The target is a DUF116 domain-containing protein from Archaea, possibly a single domain of it.

Target sequence: MNESDHSSIMRVVKKLAKTKLSSLAIHKLEQIANMVGVEEQELFQLYVQAKNRSMIDSFAATAYNERVVLLPQCLRAKDCPAEIGKYGYECQQCGRCSVAKIMKLTKDLGYKGTFILPGGSLAQKILLELKPKASLGVACAKELILGSYLCEKVGIIGQGVELLKDGCINTVVDLNILKEALNVNVL

Starting minibinder sequence: MEVYEKENGVALIVEKPDFVFVGIYEEDSQETLTIPKDDDKLFEEGERKALRYGEEAKEYVKEIRNR

Predicted complex (target, then binder):
């Protein structure tokens, strides 16, 4: 793909990210990717990046104790001992996966809460019941787009950090990238 | 490919060897048209759709039509 075509694709994706796209956002991106001959994953990632850019100043201005972190269950080790509670899996700090490090990092920063989700319906429950001002999600790009839509609907400032692998089947997150995203603050 | 923006939407026009695609993406809609390069009737529709995003968009479709 040449530089002129790349620039045009970026303009489309940025416009879609600024426009209030309803439940059709993923479908539009899939259709565009097919027509211009690029991978859907590439457009999903660009959309998430554009959405993050649009909300980053508001996120940075939000106090840590008004932010929640939503983690996917697929970060859990295969033999994870956590039991599911009211708001998701309750990490036992065993150290078999990155969740324990993430929980410590967010607790040390003073985040309102960090939750390990079995599915998307629990994300909505958490956001509606706890009513944070901001939410940082870790997921595959497609799920981050869905999460962005949810945040817009309920009036919550959203940020997304993508998992290192395509899809959500064998997932790892870059802890340096996540730490940078969690630390963002106007101060 | 060519991109034309309005406050509430974007038009994407893509020329392929045998057809041209016109896609209009707005908040709650998408309208698409695939125009075979030998189909003058569909080019007329394509020009009308593109015009919704400005004279330059319409002229781009017309330029392809006249090649």

All structures and binding changes described here were predicted by computer, not measured.

## Round 1: Strand 1 and the loops

Val3→Ile/Asn8→Tyr/Lys16→Asn/Glu27→Gln gave a predicted loss against the starting design, which remained the baseline. Originally, binder Val3 rested against target Ser8, Arg11 and Val12, while binder Lys16 and Glu27 contacted target Met35 and Lys20, respectively. The variant could not be placed reliably, leaving the cause unclear.

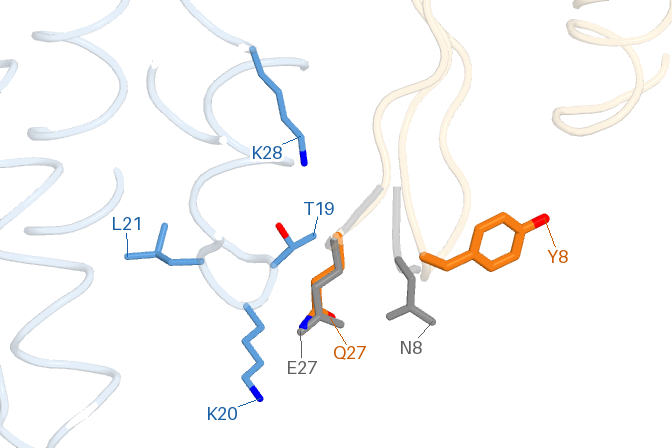
Glu27→Gln and Asn8→Tyr, with old side chains in gray, new ones in orange, and target Thr19, Lys20, Leu21 and Lys28 in blue. Each close-up shows one of several predicted models, with close polar atoms joined by dashes; the discussion ignores those that don't recur across predictions.

## Round 2: Strands 2 and 3

With Gly9→Ser/Leu12→Ile/Phe21→Ile, predicted affinity held steady, and the baseline stayed. Binder Leu12 had leaned on target Ile32, and binder Phe21 on target Met35. Isoleucine keeps both positions hydrophobic, which may explain the tolerance, though the new contacts were uncertain.

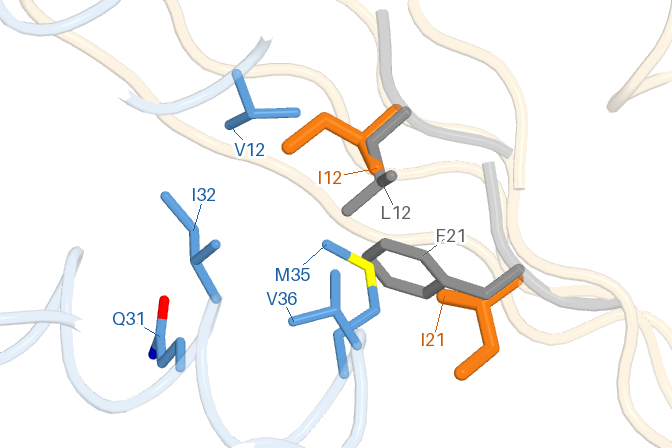
Leu12→Ile and Phe21→Ile with target Val12, Gln31, Ile32, Met35 and Val36.

## Round 3: A charge on strand 4

Thr32→Glu made no real predicted difference and was set aside. The threonine had only grazed target Gln31, whereas the glutamate formed a salt bridge with target Lys28. Other shifts may have offset this: binder Tyr25 lost its packing against that lysine and its hydrogen bond to target Gln31.

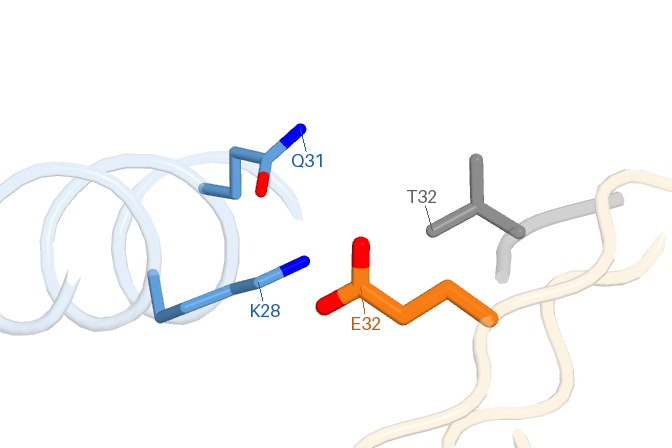
Thr32→Glu with target Lys28 and Gln31.

## Round 4: Removing a hydroxyl

The predicted effect of Tyr25→Phe was neutral, so tyrosine stayed. The ring still lay against target Lys28 and Ile32, but no longer packed against or hydrogen-bonded to target Gln31. This suggests that the hydroxyl added little.

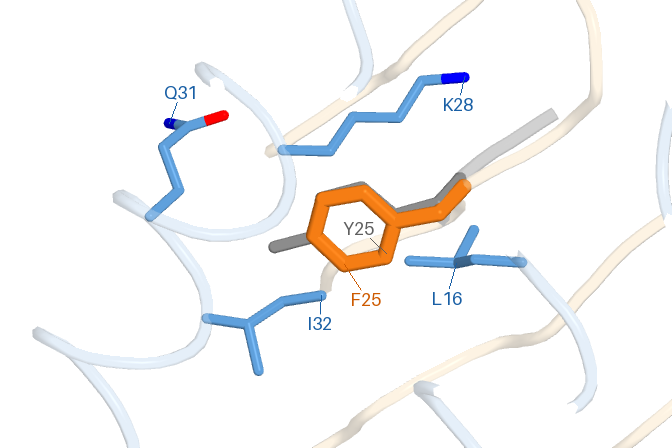
Tyr25→Phe with target Leu16, Lys28, Gln31 and Ile32.

## Round 5: A ring at position 29

Ser29→Phe left predicted affinity about level and was not kept. The serine's backbone hydrogen bond to target Lys28 gave way to a glancing contact, and binder Gln30 lost its hydrogen bond to target His27. Neither bond appeared essential.

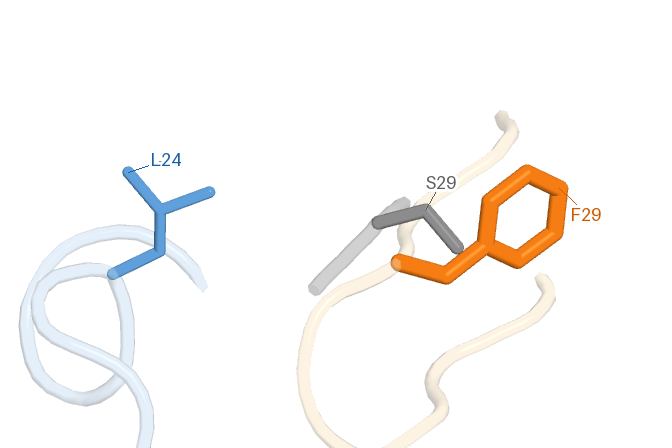
Ser29→Phe with target Leu24.

## Round 6: The N-terminus and the sheet

Predicted affinity fell with Met1→Glu/Leu12→Phe/Glu26→Leu. In the baseline, binder Met1 nestled among target Asp5, Ser8, Ile9 and Val36. A glutamate would plausibly suit this partly hydrophobic, partly acidic patch poorly, but with three substitutions and no dependable structure, it could not be singled out.

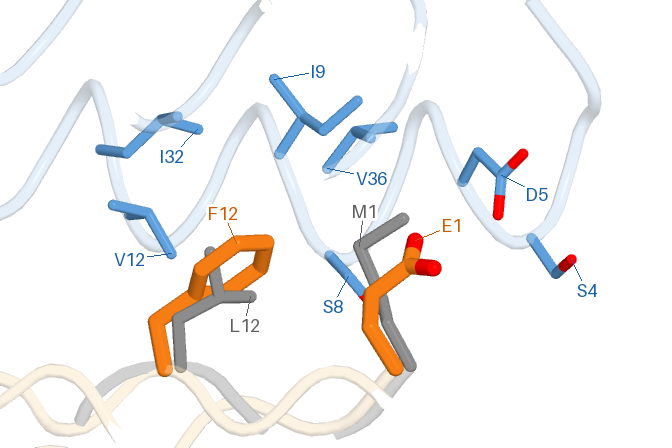
Met1→Glu and Leu12→Phe with target residues including Asp5, Ile9, Ile32 and Val36.

## Round 7: Glycine in a loop

Asp28→Gly produced a predicted gain and entered the baseline. The aspartate had merely brushed target Ser22, Leu24 and Lys28, while the glycine made a backbone hydrogen bond to target Ser23. Glycine allows backbone angles that other residues find difficult, which may have let the binder's loop settle against the target's.

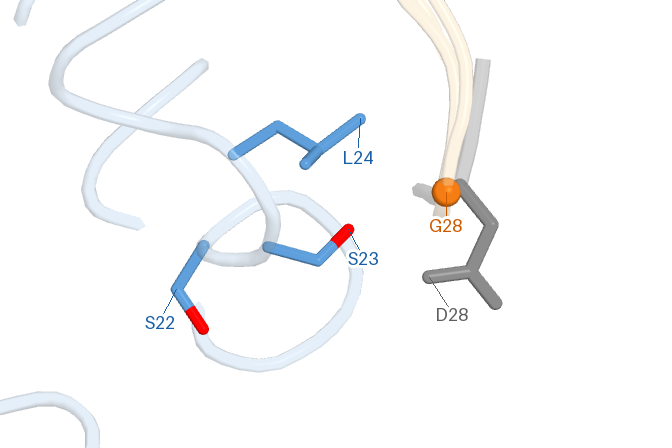
Asp28→Gly with target Ser22, Ser23 and Leu24.

## Round 8: Position 32 revisited

On the new baseline, Thr32→Glu had a negative predicted effect. The threonine now packed against target Gln31, so there may have been more to lose, although the glutamate's contacts could not be established. A substitution that was neutral in one background was costly in another.

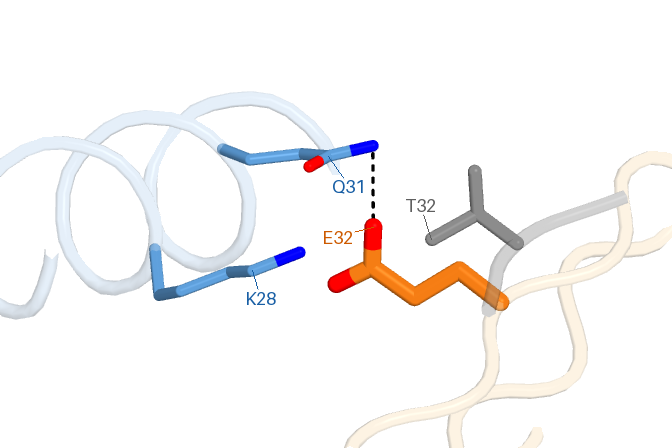
Thr32→Glu with target Lys28 and Gln31.

## Round 9: Glutamates and phenylalanines

Glu5→Val/Phe19→Met/Phe21→Met/Glu26→Phe brought a predicted loss. Binder Glu5 had formed salt bridges with target Arg11 and Lys15, which valine cannot do. That is one possible cause, but the binder also gave up the Phe21 ring beside target Gln31 and Met35, and its new arrangement was unresolved.

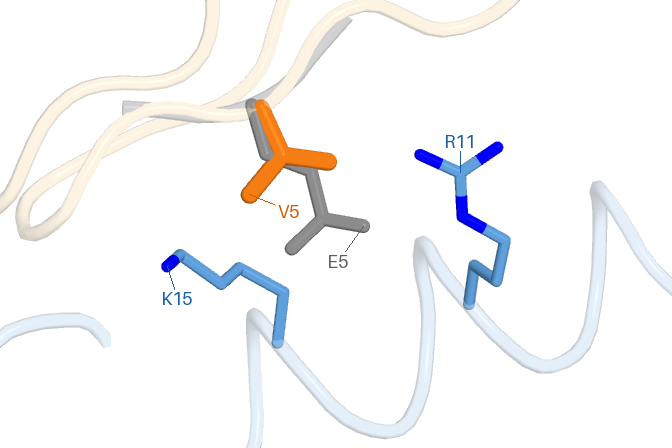
Glu5→Val, laid onto the baseline's pose, with target Arg11 and Lys15.

## Round 10: Larger side chains

For Val3→Met/Asn8→Glu/Phe21→Trp, the predicted effect was negative. Binder Val3 had fitted against target Ser8, Arg11 and Val12, and binder Phe21 against target Gln31 and Met35. Extra bulk might crowd either helical surface, but no trustworthy structure emerged to check this.

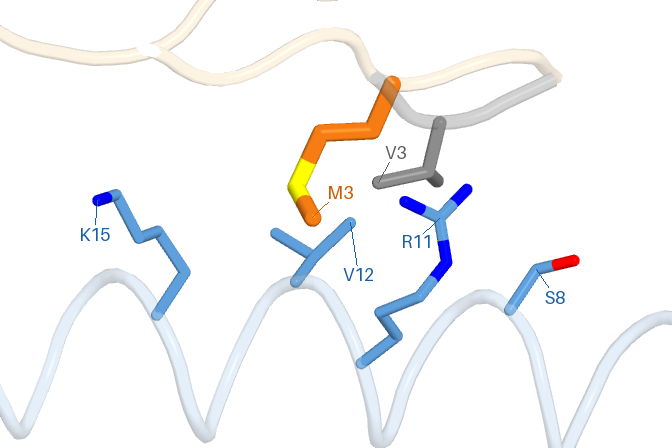
Val3→Met with target Ser8, Arg11, Val12 and Lys15.

## Round 11: Aspartate at position 25

Tyr25→Asp caused a large predicted loss. The tyrosine had covered target Lys28 and Ile32 and hydrogen-bonded to target Gln31. Although the variant's placement was uncertain, the contrast with round 4 is useful: phenylalanine was tolerated, while a short, charged side chain was not. The site probably needs the ring's hydrophobic surface.

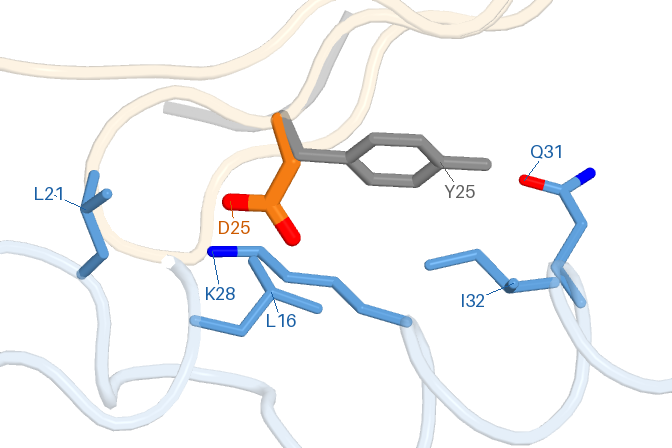
Tyr25→Asp, laid onto the baseline's pose, with target Leu16, Leu21, Lys28, Gln31 and Ile32.

## Round 12: A charge reversal and strand 3

Predicted affinity fell sharply with Glu5→Arg/Phe19→Trp/Phe21→Pro. The arginine put a positive charge where binder Glu5 had paired with target Arg11 and Lys15, so repulsion is plausible. Without a reliable model of the complex or separate tests, the roles of the tryptophan and proline stayed open.

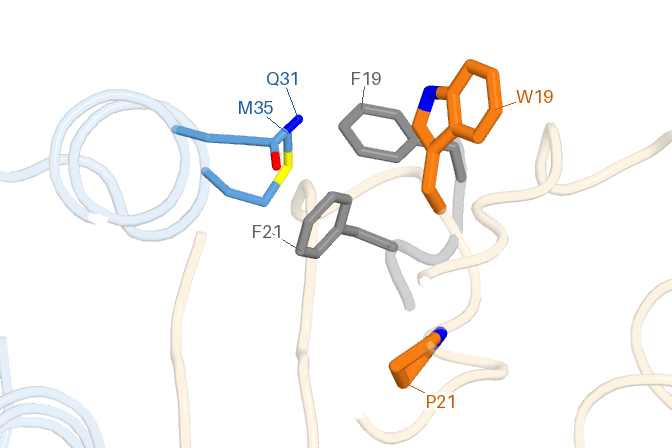
Phe21→Pro and Phe19→Trp, laid onto the baseline's pose, with target Gln31 and Met35.

## Round 13: Polar replacements

Val3→Thr/Glu27→His/Gly28→Ser led to a predicted loss. Threonine brought a hydroxyl to the position facing target Val12, histidine replaced an acid beside target Lys20, and serine replaced the glycine bonded to target Ser23. Any of these could have mattered, and the resulting contacts were unclear.

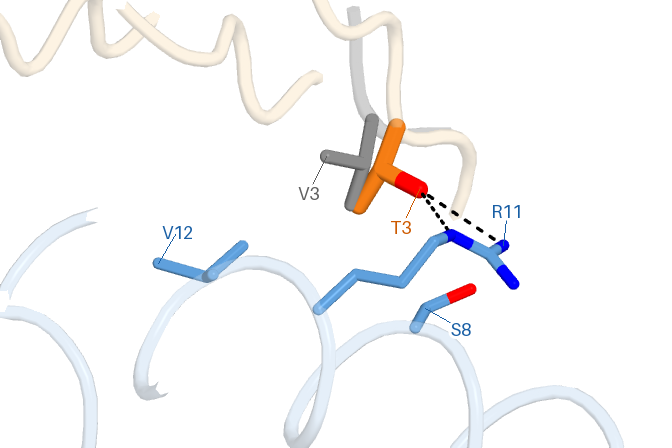
Val3→Thr with target Ser8, Arg11 and Val12.

## Round 14: Strands 3 and 4

Phe21→Leu/Tyr25→Phe/Gln30→Ile gave a large predicted gain and became the baseline. Binder Ile30 traded glutamine's hydrogen bonds for packing against target His27, Lys28 and Gln31. Binder Phe25 lacked tyrosine's hydrogen bond but spread across target Lys28, Gln31, Ile32 and Met35. Binder Leu21 stayed in contact with that methionine, and binder Leu12 now reached it too.

This target helix seems to favor a continuous nonpolar partner, even along the carbon stems of its polar side chains. Tyr25→Phe alone had been neutral on the starting design, and the gain can only be credited to the combination.

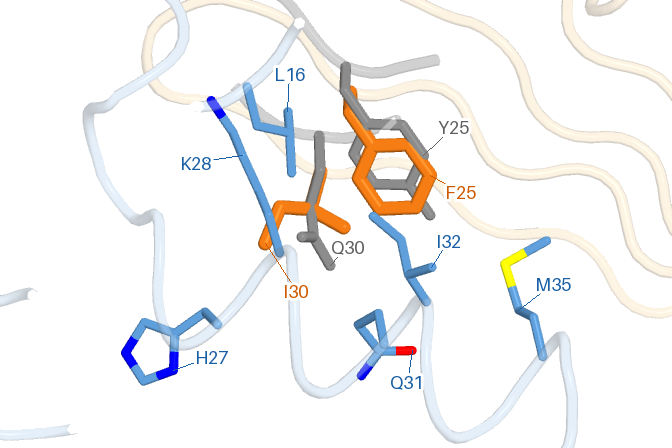
Tyr25→Phe and Gln30→Ile with target Leu16, His27, Lys28, Gln31, Ile32 and Met35.

## Round 15: Amides and methionines

The predicted effect of Glu5→Gln/Lys16→Met/Leu21→Met/Gly23→Asn was strongly negative. Glutamine lacks the charge that paired binder Glu5 with target Arg11 and Lys15, and methionine cannot donate binder Lys16's hydrogen bond to the backbone of target Met35. Both may have contributed, though the variant had no well-defined position on the target.

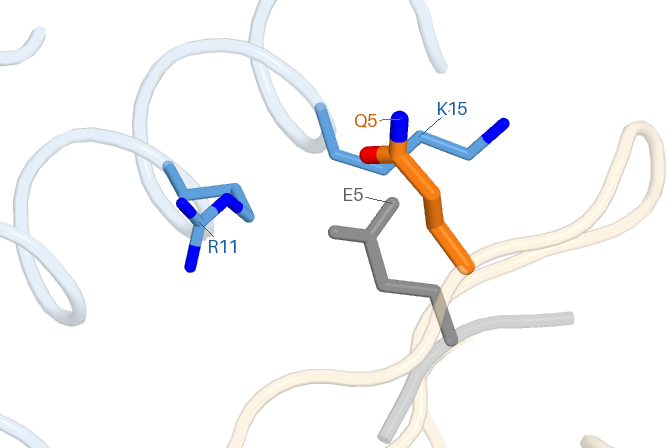
Glu5→Gln with target Arg11 and Lys15.

## Round 16: The sheet and the helix

With Phe19→Tyr/Leu21→Pro/Thr32→Glu/Lys41→Glu, predicted affinity rose, and all four substitutions joined the baseline. Binder Glu32 packed against and hydrogen-bonded to target Gln31, which threonine had only skimmed. Binder Pro21 preserved leucine's contact with target Met35, and binder Lys16 added a hydrogen bond to the backbone of target Val36. Binder positions 19 and 41 made no lasting target contact before or after.

The new hydrogen bonds may have helped, but no substitution was isolated here. Both Pro21 and Glu32 had appeared in binders with predicted losses, so their value probably depends on their surroundings.

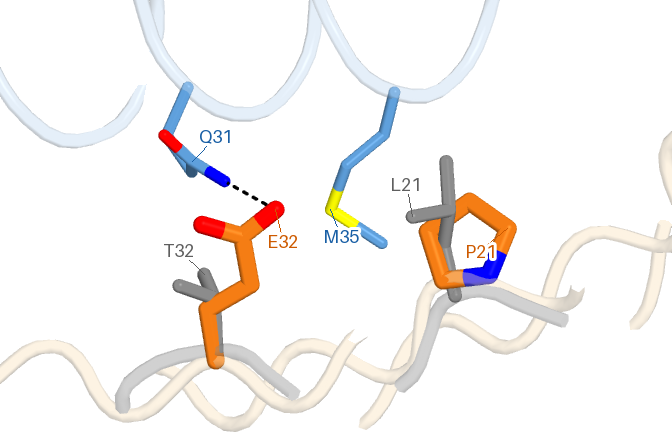
Thr32→Glu and Leu21→Pro with target Gln31 and Met35.

## Round 17: Across three strands

Lys6→Asp/Val10→Ile/Val22→Phe resulted in a large predicted loss. Binder Ile10 kept valine's contacts with target Val12 and Lys15, and binder position 22 still hardly reached target Met35. However, binder positions 6 and 7 lost their backbone hydrogen bonds to target Lys15, binder Glu5 stopped packing against it, and binder Glu7 lost its salt bridge to target Lys20. Aspartate is poorly suited to strands and may have disturbed this stretch, though it was not tested alone.

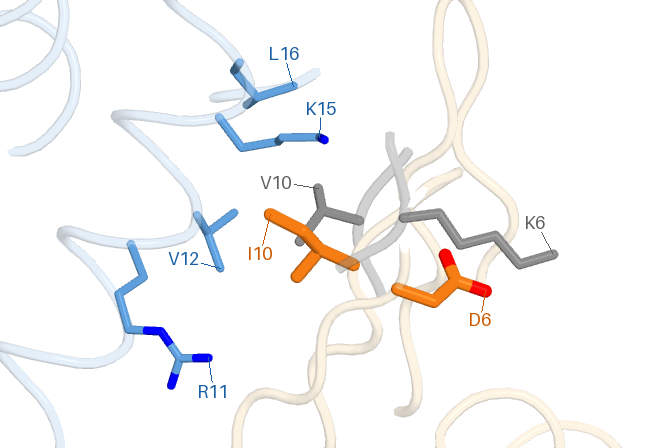
Val10→Ile and Lys6→Asp with target Arg11, Val12, Lys15 and Leu16.

## What this target wants

The best design came from round 16 and showed a large predicted gain over the start, with a confidently modelled interface. It carried Phe19→Tyr/Phe21→Pro/Tyr25→Phe/Asp28→Gly/Gln30→Ile/Thr32→Glu/Lys41→Glu.

Final sequence: MEVYEKENGVALIVEKPDYVPVGIFEEGSIEELTIPKDDDELFEEGERKALRYGEEAKEYVKEIRNR

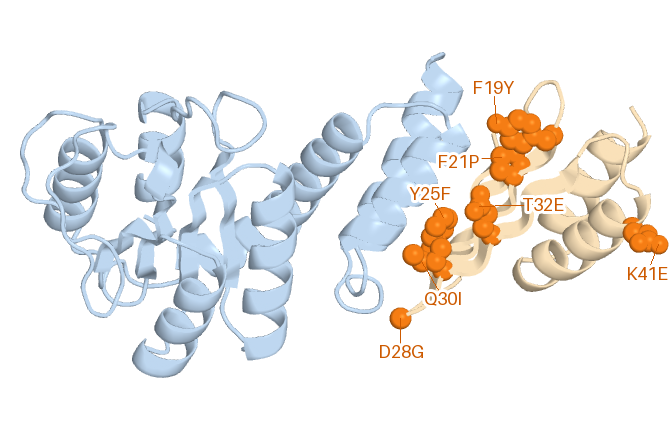
The final complex, with the target in pale blue, the binder in pale orange and side chains that differ from the start as orange spheres.

The predictions favor hydrophobic cover along the target helix from His27 to Met35. On the binder, that means an aromatic ring at 25, isoleucine at 30, and nonpolar residues at 12, 14 and 21 gathered around target Met35. Binder Met1, Val3 and Val10 extend the packing onto the target helix running from Asp5 to Lys15.

Around that core, the predictions favor an acid at binder position 5 for target Arg11 and Lys15, an undisturbed backbone at binder positions 6 and 7, and binder Glu7 paired with target Lys20. They also favor binder Lys16 reaching the target's backbone and binder Gly28 bonding to target Ser23. Binder Glu32 can engage target Gln31, but accompanied a predicted gain in only one setting.

The clearest thing to avoid is aspartate in place of the binder's ring at 25. Removing or reversing the charge at binder position 5, making 1 or 3 polar, enlarging 3 and placing aspartate at 6 also came with predicted losses, though always alongside other substitutions.